The target is a PAS domain S-box protein from a Synergistaceae bacterium.

Target sequence: MQNSLEDYSRIFDALLQNSQDAIALCDTDQVILKINRAFTELFGHTEEEAVGKRLDLLVATTPEMMASSDMQVDRIRIWEKVFTQAVHRTRKDGSTVPVSIEGNVFRLANGERLVLWNYREIPAEEGPGD

Starting antibody Fv, numbered sequentially along each chain: VH: EVQLQQSGPELVQPGASVKISCKTSGYTLTDSNMHWVKQSHGKSLEWIGGIGDDLGETSYKQSFKDKATLTVDKSSSTAYMELNSLTSEDSAVYYCATGQLDYWGQGTLVTVSA VL: DILLTQSPAILSVSPGERVSFSCRASQSVDSDLHWFQQRINGSPRLLIEYANQLASGIPSRFSGSGSGTDFTLTINSVESEDIADYYCQQDFGVTLTFGSGTKLEIK

The two are predicted to dock like this:
């Protein structure tokens, strides 16, 4: 059995980096523990810049965005799952981007909770397909 | 196919309690929240509260915090709502619905007689 | 709680007409506003999610628009089966709220 933590860590990292969604793994205080390449491509922050920072301070920098982000953090605490669409967030260069956001809580073996945040860029004016 | 089957109608006296069940099939309660909604005759829909899928965390509309208690039995895939201290104002149809409100139970009529 | 105000309370139109339903939120709900249909003796049925996304199985004559505080549901050409009450609902906050509803009548 290839059961080394190193092997599983490499597999996890490969799956994470191949996702097309921008991903941030956070603790319950929304401090970033890890991001993927799509997160850097969407928002402009490197993993070295992002890890250890609160997610909303990087991607929700206006008062309106912060209020929206705070509400979604409140929702994830209660519902443990969140989805919303067509909200705005901030890239590192100061530009804004419309995104969908999905949050899911999961638990480590020791009972600690983590939140996996998925972002996907959406066109602001694209109508629904039938 | 997702289905939510609620318990049958209740005729109860003022001051009593009632417990409404909502059994799910084709859907895993561990993957979804459950919401409860009140509709008095001829009136709008009113959200009562909801229960999360993992730790059983609950959220209630303020007016229902002392009226309703939500629970889930994961082993039977059944959600419950208990209403206490019933008055005629609690006479309504009560619905359960999945977390995206895309699947609804058939409703349970509660009639509180004087 | 976030208040949703629907207007008008009753819409009365002829078959084939275009009709629009209004929903106003007491504060911004971003695009977390959803529309439901309820026929007589029926359970609510999801029509539109996230302001403008047609739910599965819903006819294309239904559409939604808006963001923030002002939202509109539109039926492009009303059919007799569309006789129902229509509700908006928000889940932006930790508490969910519904609008008071608009009854659609066919002349």
């Amino acid at each position: 059995m290839q059961n080394s933590l190193e092997d599983y860590s490499r597999i996890f990292d490969a799956l994470l980096q191949n996702s097309q969604d921008a991903i941030a793994l956070c603790d319950t205080d929304q401090v970033i523990l890890k991001i993927n390449r799509a997160f850097t491509e969407l928002f402009g922050h490197t993993e070295e810049e992002a890890v250890g920072k609160r997610l909303d301070l990087l991607v929700a920098t206006t008062p309106e965005m912060m209020a929206s982000s705070d509400m979604q953090v409140d929702r994830i605490r209660i519902w443990e799952k969140v989805f919303t669409q067509a909200v705005h967030r901030t890239r590192k260069d100061g530009s804004t981007v419309p995104v969908s956001i999905e949050g899911n809580v999961f638990r480590l073996a020791n009972g600690e909770r983590l939140v996996l945040w998925n972002y996907r860029e959406i066109p602001a004016e694209e109508g629904p397909g039938d | 196919e997702v289905q939510l089957q609620q318990s049958g109608p209740e005729l109860v006296q003022p001051g009593a309690s009632v417990k409404i069940s909502c059994k799910t099939s084709g859907y895993t309660l561990t993957d979804s929240n459950m919401h409860w909604v009140k509709q008095s005759h001829g009136k709008s829909l009113e959200w009562i509260g909801g229960i999360g899928d993992d730790l059983g965390e609950t959220s209630y509309k303020q007016s229902f915090k002392d009226k309703a208690t939500l629970t889930v039995d994961k082993s039977s895939s059944t959600a419950y709502m208990e209403l206490n201290s019933l008055t005629s104002e609690d006479s309504a149809v009560y619905y359960c619905a999945t977390g995206q409100l895309d699947y609804w139970g058939q409703g349970t009529l509660v009639t509180v007689s004087a | 709680d976030i208040l949703l105000t629907q207007s008008p309370a009753i819409l009365s139109v002829s078959p084939g007409e275009r009709v629009s339903f209004s929903c106003r939120a007491s504060q911004s709900v971003d695009s977390d506003l959803h529309w439901f249909q309820q026929r007589i003796n029926g359970s609510p049925r999801l029509l539109i999610e996230y302001a403008n996304q047609l739910a599965s199985g819903i006819p294309s004559r239904f559409s939604g628009s808006g963001s923030g505080t002002d939202f509109t549901l539109t039926i492009n050409s009303v059919e007799s089966e569309d006789i129902a009450d229509y509700y908006c609902q928000q889940d932006f906050g930790v508490t969910l709220t519904f609008g008071s509803g608009t009854k659609l009548e066919i002349k």

All structures and outcomes here come from comparing computed models, and none is measured.

## Heavy position 31

What does heavy Asp31→Phe do in CDR-H1? It is predicted to be tolerated, leaving the starting design as the incumbent. Aspartate only grazes target Lys81, and phenylalanine finds no lasting partner, so this position seems peripheral.

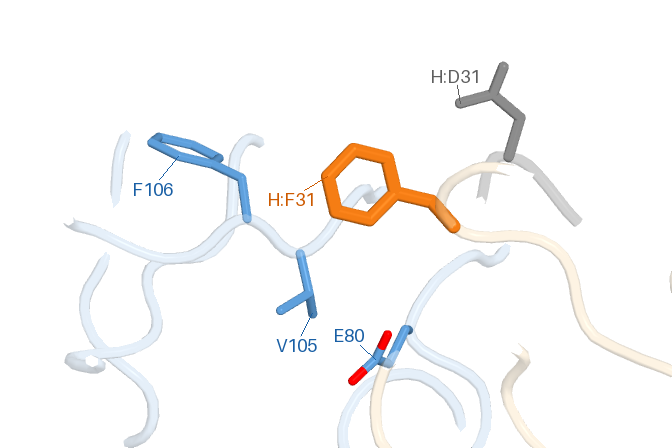
Heavy Asp31→Phe near target Glu80, Val105 and Phe106, with the old side chain gray, the new one orange and the target's residues blue. In every panel, a dashed line is a polar contact in that particular model; the discussion ignores those that don't recur across predictions.

## Heavy position 55

How does heavy Leu55→Asp fare in CDR-H2? It comes out far behind in the prediction. Leucine rests against target Arg107, while the variant cannot be placed reliably. Aspartate might seem a natural partner for arginine, but it probably sacrifices nonpolar packing and adds negative charge near target Glu80.

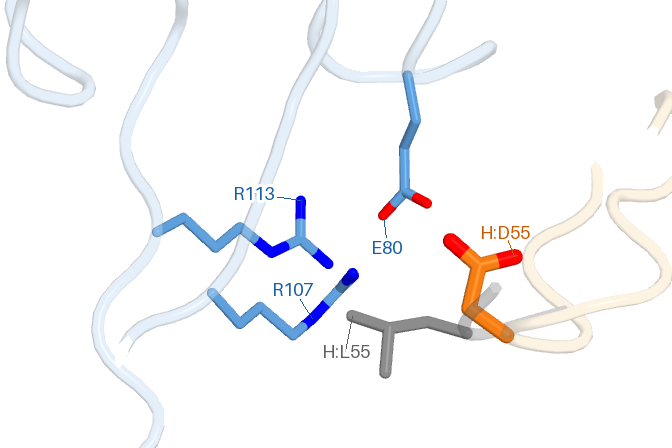
Heavy Leu55→Asp overlaid on the incumbent's pose, with target Glu80, Arg107 and Arg113.

## Light position 30

What follows from light Asp30→Thr in CDR-L1? It is predicted to be severely damaging. Aspartate hydrogen-bonds to target Ser68 and lies against Val87. The variant has no convincing docking, perhaps because neutral, branched threonine cannot reproduce the carboxylate's hydrogen bond.

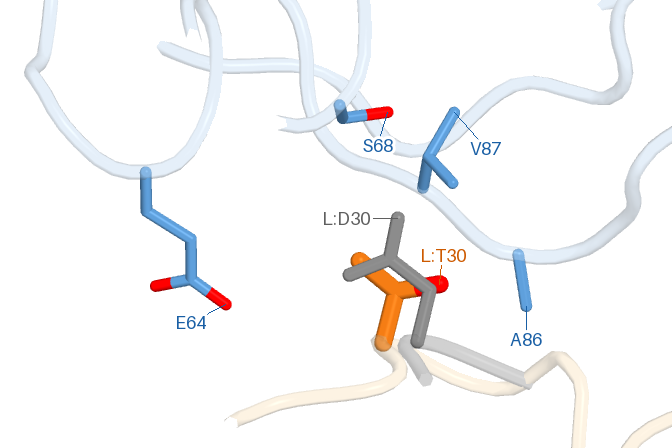
Light Asp30→Thr with target Ser68, Ala86 and Val87.

## Light position 31

What is the effect of light Ser31→Gln in CDR-L1? It comes out about level in the prediction, and the incumbent stays. Serine brushes Gln85 and Ala86 on a target strand. The longer glutamine packs against Ala86, but that small contact apparently adds little.

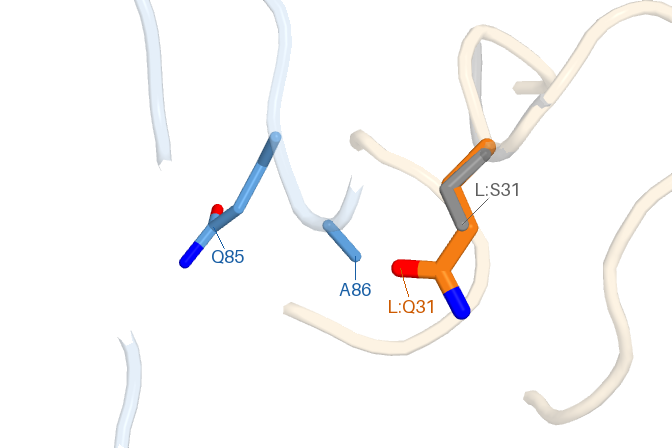
Light Ser31→Gln with target Gln85 and Ala86.

## Heavy position 57

How does the model judge heavy Glu57→Lys in CDR-H2? The variant is much less likely to bind, by the model. Glutamate sits near the like-charged target Glu80 but forms a salt bridge with Arg113. Lysine yields no dependable pose, suggesting that pairing with Arg113 matters more than easing repulsion from Glu80.

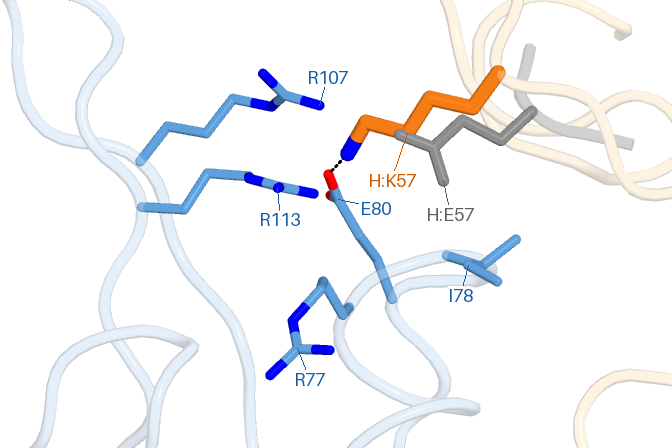
Heavy Glu57→Lys with target Glu80, Arg107 and Arg113.

## Light position 92

What does light Phe92→Tyr do in CDR-L3? It is computed to be favorable, and the variant becomes the incumbent. Phenylalanine packs against Ser68 and Met71 on a target helix. Tyrosine keeps the Met71 contact, loses the Ser68 packing and hydrogen-bonds to Arg75 through its backbone. Since that bond does not use the new hydroxyl, the benefit may come from a subtly reseated loop.

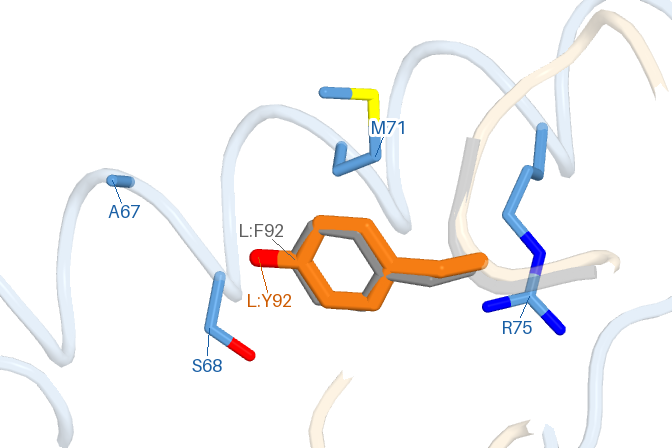
Light Phe92→Tyr with target Ser68, Met71 and Arg75.

## Light position 94

How does light Val94→Trp fare in CDR-L3? It is expected to reduce affinity sharply. Valine nestles against target Asp74, Arg75, Ile78 and Trp79, and its backbone hydrogen-bonds to Trp79. The variant finds no credible placement, probably because an indole ring overfills this snug site.

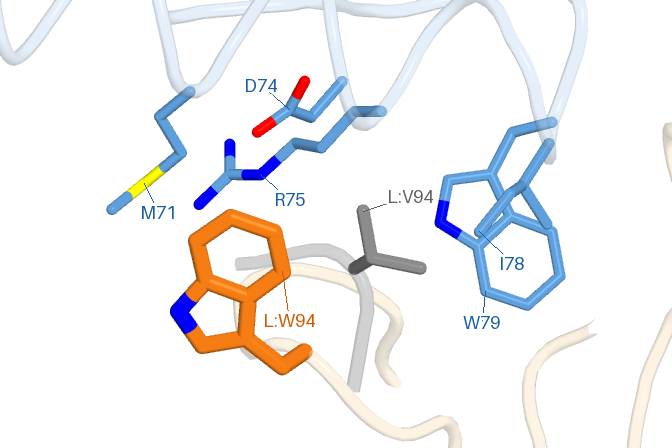
Light Val94→Trp with target Asp74, Arg75, Ile78 and Trp79.

## Heavy position 52

What follows from heavy Gly52→Trp in CDR-H2? It is computed to be strongly unfavorable. Glycine makes only glancing contact with target Ile78 and Trp79, and with tryptophan the complex is no longer modelled with confidence. Whatever space lies here is presumably too small for so large a ring.

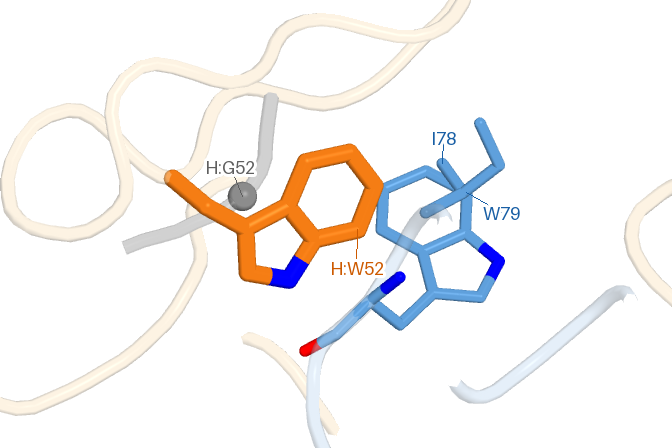
Heavy Gly52→Trp overlaid on the incumbent's pose, with target Ile78 and Trp79.

## Heavy position 50

What is the effect of heavy Gly50→Met in CDR-H2? It falls far behind in the prediction. Glycine scarcely meets target Trp79, which the binder's heavy Asn33, His35 and Ser59 pack against. Methionine gives no reliable pose and may occupy the room that Trp79 needs.

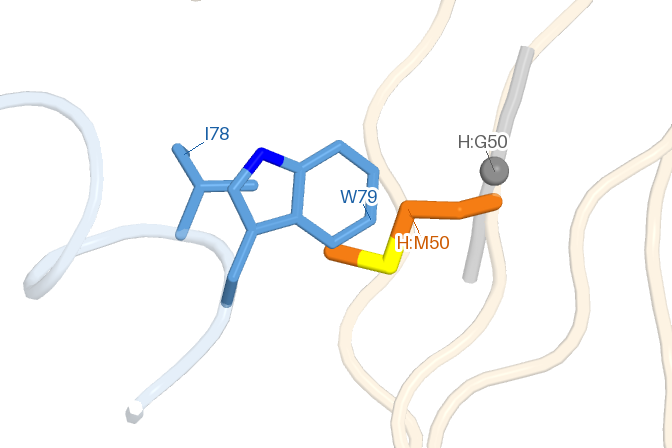
Heavy Gly50→Met overlaid on the incumbent's pose, with target Ile78 and Trp79.

## Light position 92 again

How does the model judge light Tyr92→Arg? It is predicted to be damaging. Arginine packs against target Met71 and Gln72, but the backbone bond to Arg75 disappears and the pose shifts. Light Asp91 gains salt bridges to target Arg75 and Lys81. Meanwhile, heavy Trp47 leaves target Trp79, light Asp30 leaves Val87, and light Asp32 loses its hydrogen bond to Thr84. An aromatic ring seems to seat this loop better than a flexible cation.

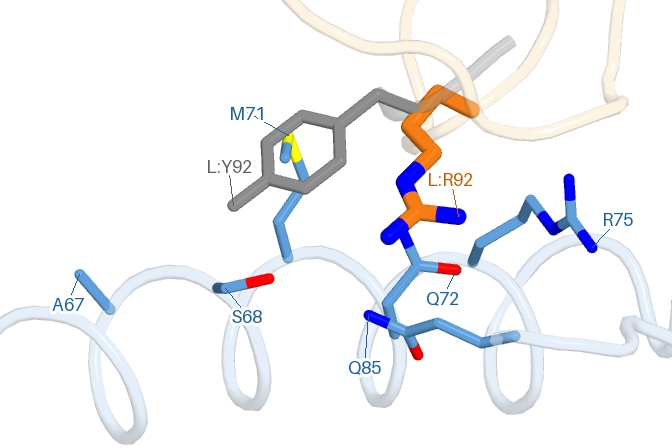
Light Tyr92→Arg with target Met71, Gln72 and Arg75.

## Heavy position 50 again

What does heavy Gly50→Ile do? This variant is far less likely to bind, by the model. Glycine's faint contact with target Trp79 gives way to an uncertain docking. Branched isoleucine fares like flexible methionine, suggesting that bulk is the problem.

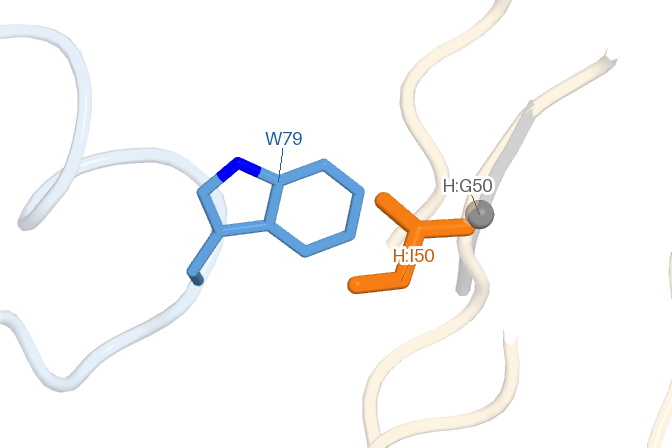
Heavy Gly50→Ile overlaid on the incumbent's pose, with target Trp79.

## Light position 50

How does light Tyr50→Asp fare in CDR-L2? It is expected to reduce affinity greatly. Tyrosine packs against Phe83 on a target strand, whereas the variant has no trustworthy pose. A short, charged side chain is probably a poor replacement for a ring against that nonpolar surface.

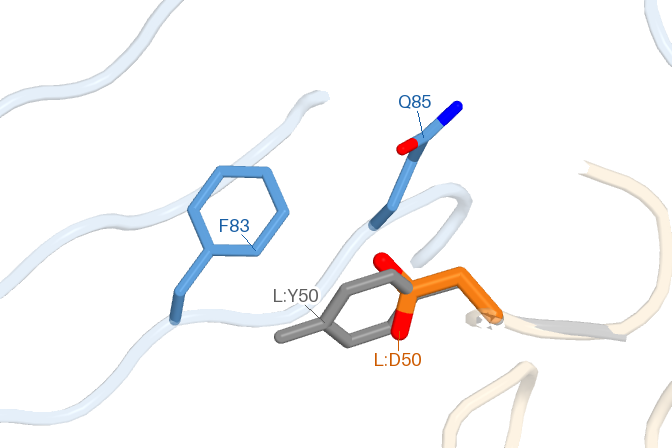
Light Tyr50→Asp overlaid on the incumbent's pose, with target Phe83 and Gln85.

## Heavy position 52 again

What follows from heavy Gly52→Asp? It is predicted to be highly damaging. Where glycine lightly touches target Ile78 and Trp79, aspartate leaves the binding mode unresolved. Its charge may be unwelcome in an already acidic loop facing target Glu80.

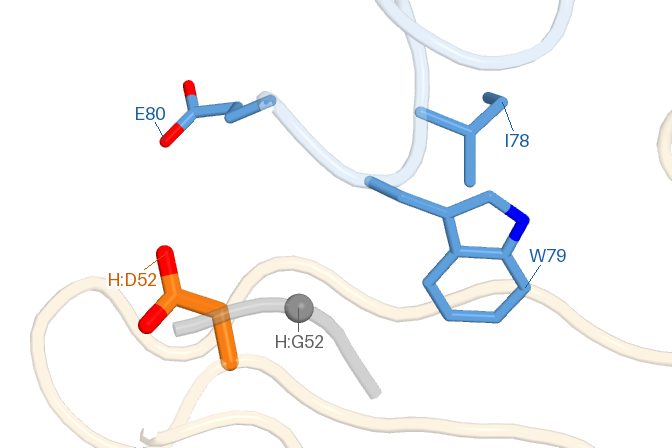
Heavy Gly52→Asp overlaid on the incumbent's pose, with target Ile78, Trp79 and Glu80.

## Heavy position 52 once more

What is the effect of heavy Gly52→Asn? It comes out far ahead in the prediction and becomes the incumbent. Unlike glycine, asparagine hydrogen-bonds to the backbone of target Ile78. Heavy Leu55 gains packing against target Glu80, and heavy Asp53 no longer sits close to that like charge, although heavy Trp47 loses contact with target Trp79 and light Val94 with Arg75. Asparagine probably suits the site because it is smaller than tryptophan and, unlike aspartate, is neutral and can donate a hydrogen bond.

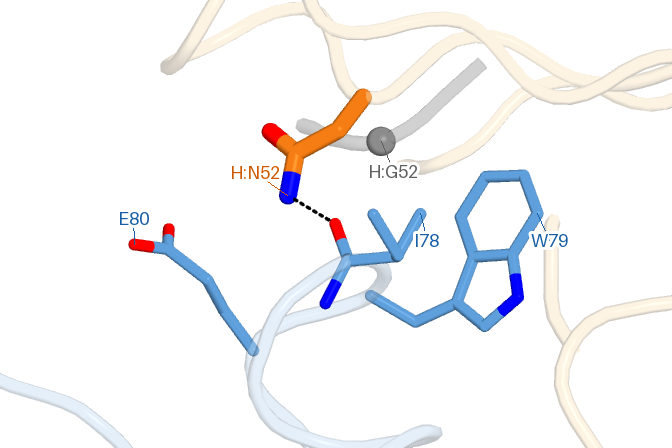
Heavy Gly52→Asn with target Ile78, Trp79 and Glu80.

## Light position 94 again

How does light Val94→Trp fare in the new incumbent? It is again computed to be strongly unfavorable. Valine still packs against target Asp74 and Ile78 and keeps its backbone bond to Trp79. Tryptophan once more prevents a settled pose, so the site apparently remains tight.

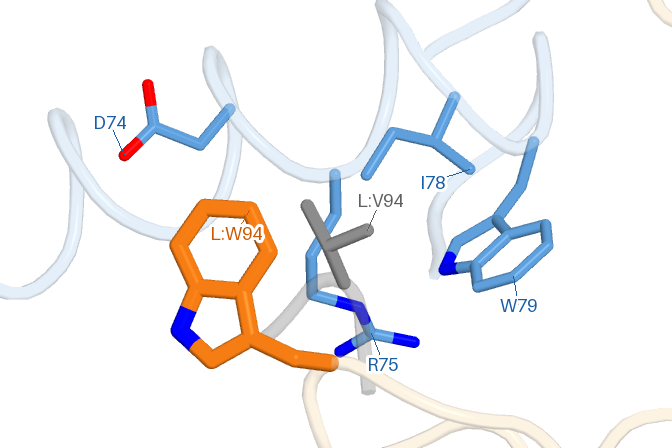
Light Val94→Trp with target Asp74, Ile78 and Trp79.

## Heavy position 54

How does the model judge heavy Asp54→Asn in CDR-H2? It comes out far behind in the prediction. Both residues merely skim target Glu80 and Arg107, so direct contacts do not explain the gap. Elsewhere, heavy Leu55 trades target Arg107 for Arg113, light Asp30 leaves target Val87, and light Ser31 loses its hydrogen bond to the Gln85 backbone. Light Asp91 gains a salt bridge to target Lys81, and light Tyr92 a hydrogen bond to Ser68. Aspartate may help indirectly, through charge or loop shape.

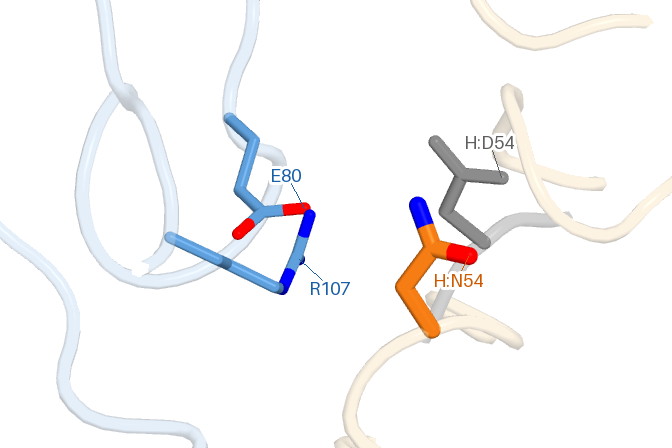
Heavy Asp54→Asn with target Glu80 and Arg107.

## Light position 91

What does light Asp91→Ser do in CDR-L3? It is expected to reduce affinity. Serine keeps the backbone hydrogen bond to target Arg75 but cannot form aspartate's salt bridge with it, the likeliest cause. Light Gln53 also loses its hydrogen bond to target Gln85, while light Tyr50 gains packing against target Thr84 and light Val94 against Arg75.

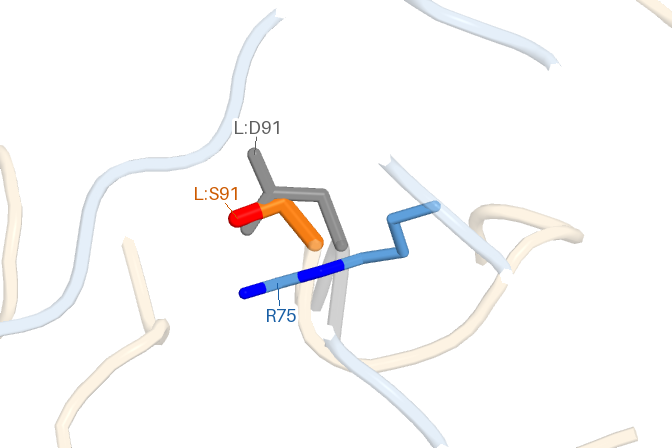
Light Asp91→Ser with target Arg75.

## The resulting design

The best design carries light Phe92→Tyr/heavy Gly52→Asn. It comes out far ahead of the start in the prediction, with an interface modelled at moderate confidence.

Final sequence: VH: EVQLQQSGPELVQPGASVKISCKTSGYTLTDSNMHWVKQSHGKSLEWIGGINDDLGETSYKQSFKDKATLTVDKSSSTAYMELNSLTSEDSAVYYCATGQLDYWGQGTLVTVSA VL: DILLTQSPAILSVSPGERVSFSCRASQSVDSDLHWFQQRINGSPRLLIEYANQLASGIPSRFSGSGSGTDFTLTINSVESEDIADYYCQQDYGVTLTFGSGTKLEIK

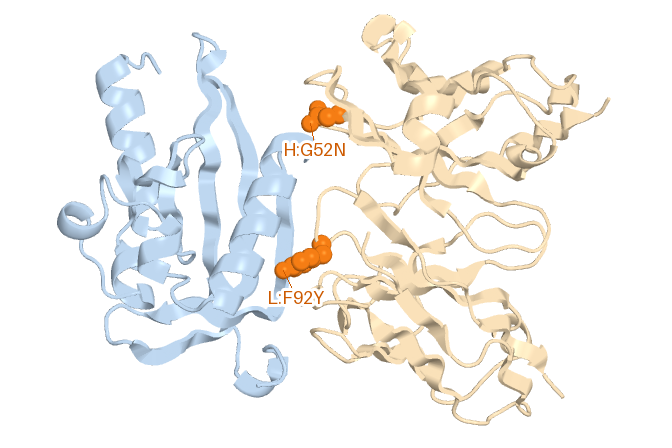
The whole final complex, with the target pale blue, the binder pale orange and the side chains that differ from the start as orange spheres.

## What this target wants

Around target Ile78 and Trp79, the predictions favor a close, uncrowded fit. Heavy Asn33, His35 and Ser59 pack against Trp79, heavy Gly50 appears to leave it room, and heavy Asn52 offers a neutral amide to the Ile78 backbone. Compact light Val94 lies against target Asp74 and Ile78.

Target Arg75 pairs with acidic light Asp32 and Asp91, while target Met71 and Phe83 meet aromatic rings, tyrosines at light 92 and 50. The predictions also favor keeping light Asp30 at target Ser68, nonpolar heavy Leu55 at target Arg107, and acidic heavy Asp54 and Glu57. Heavy 31 and light 31 each tolerate the larger residue tried.

The model disfavors bulk at heavy 50, tryptophan at heavy 52 or light 94, aspartate at heavy 52, heavy 55 or light 50, and positive charge at heavy 57 or light 92. Even modest substitutions for aspartate at light 30, light 91 and heavy 54 are predicted to be damaging.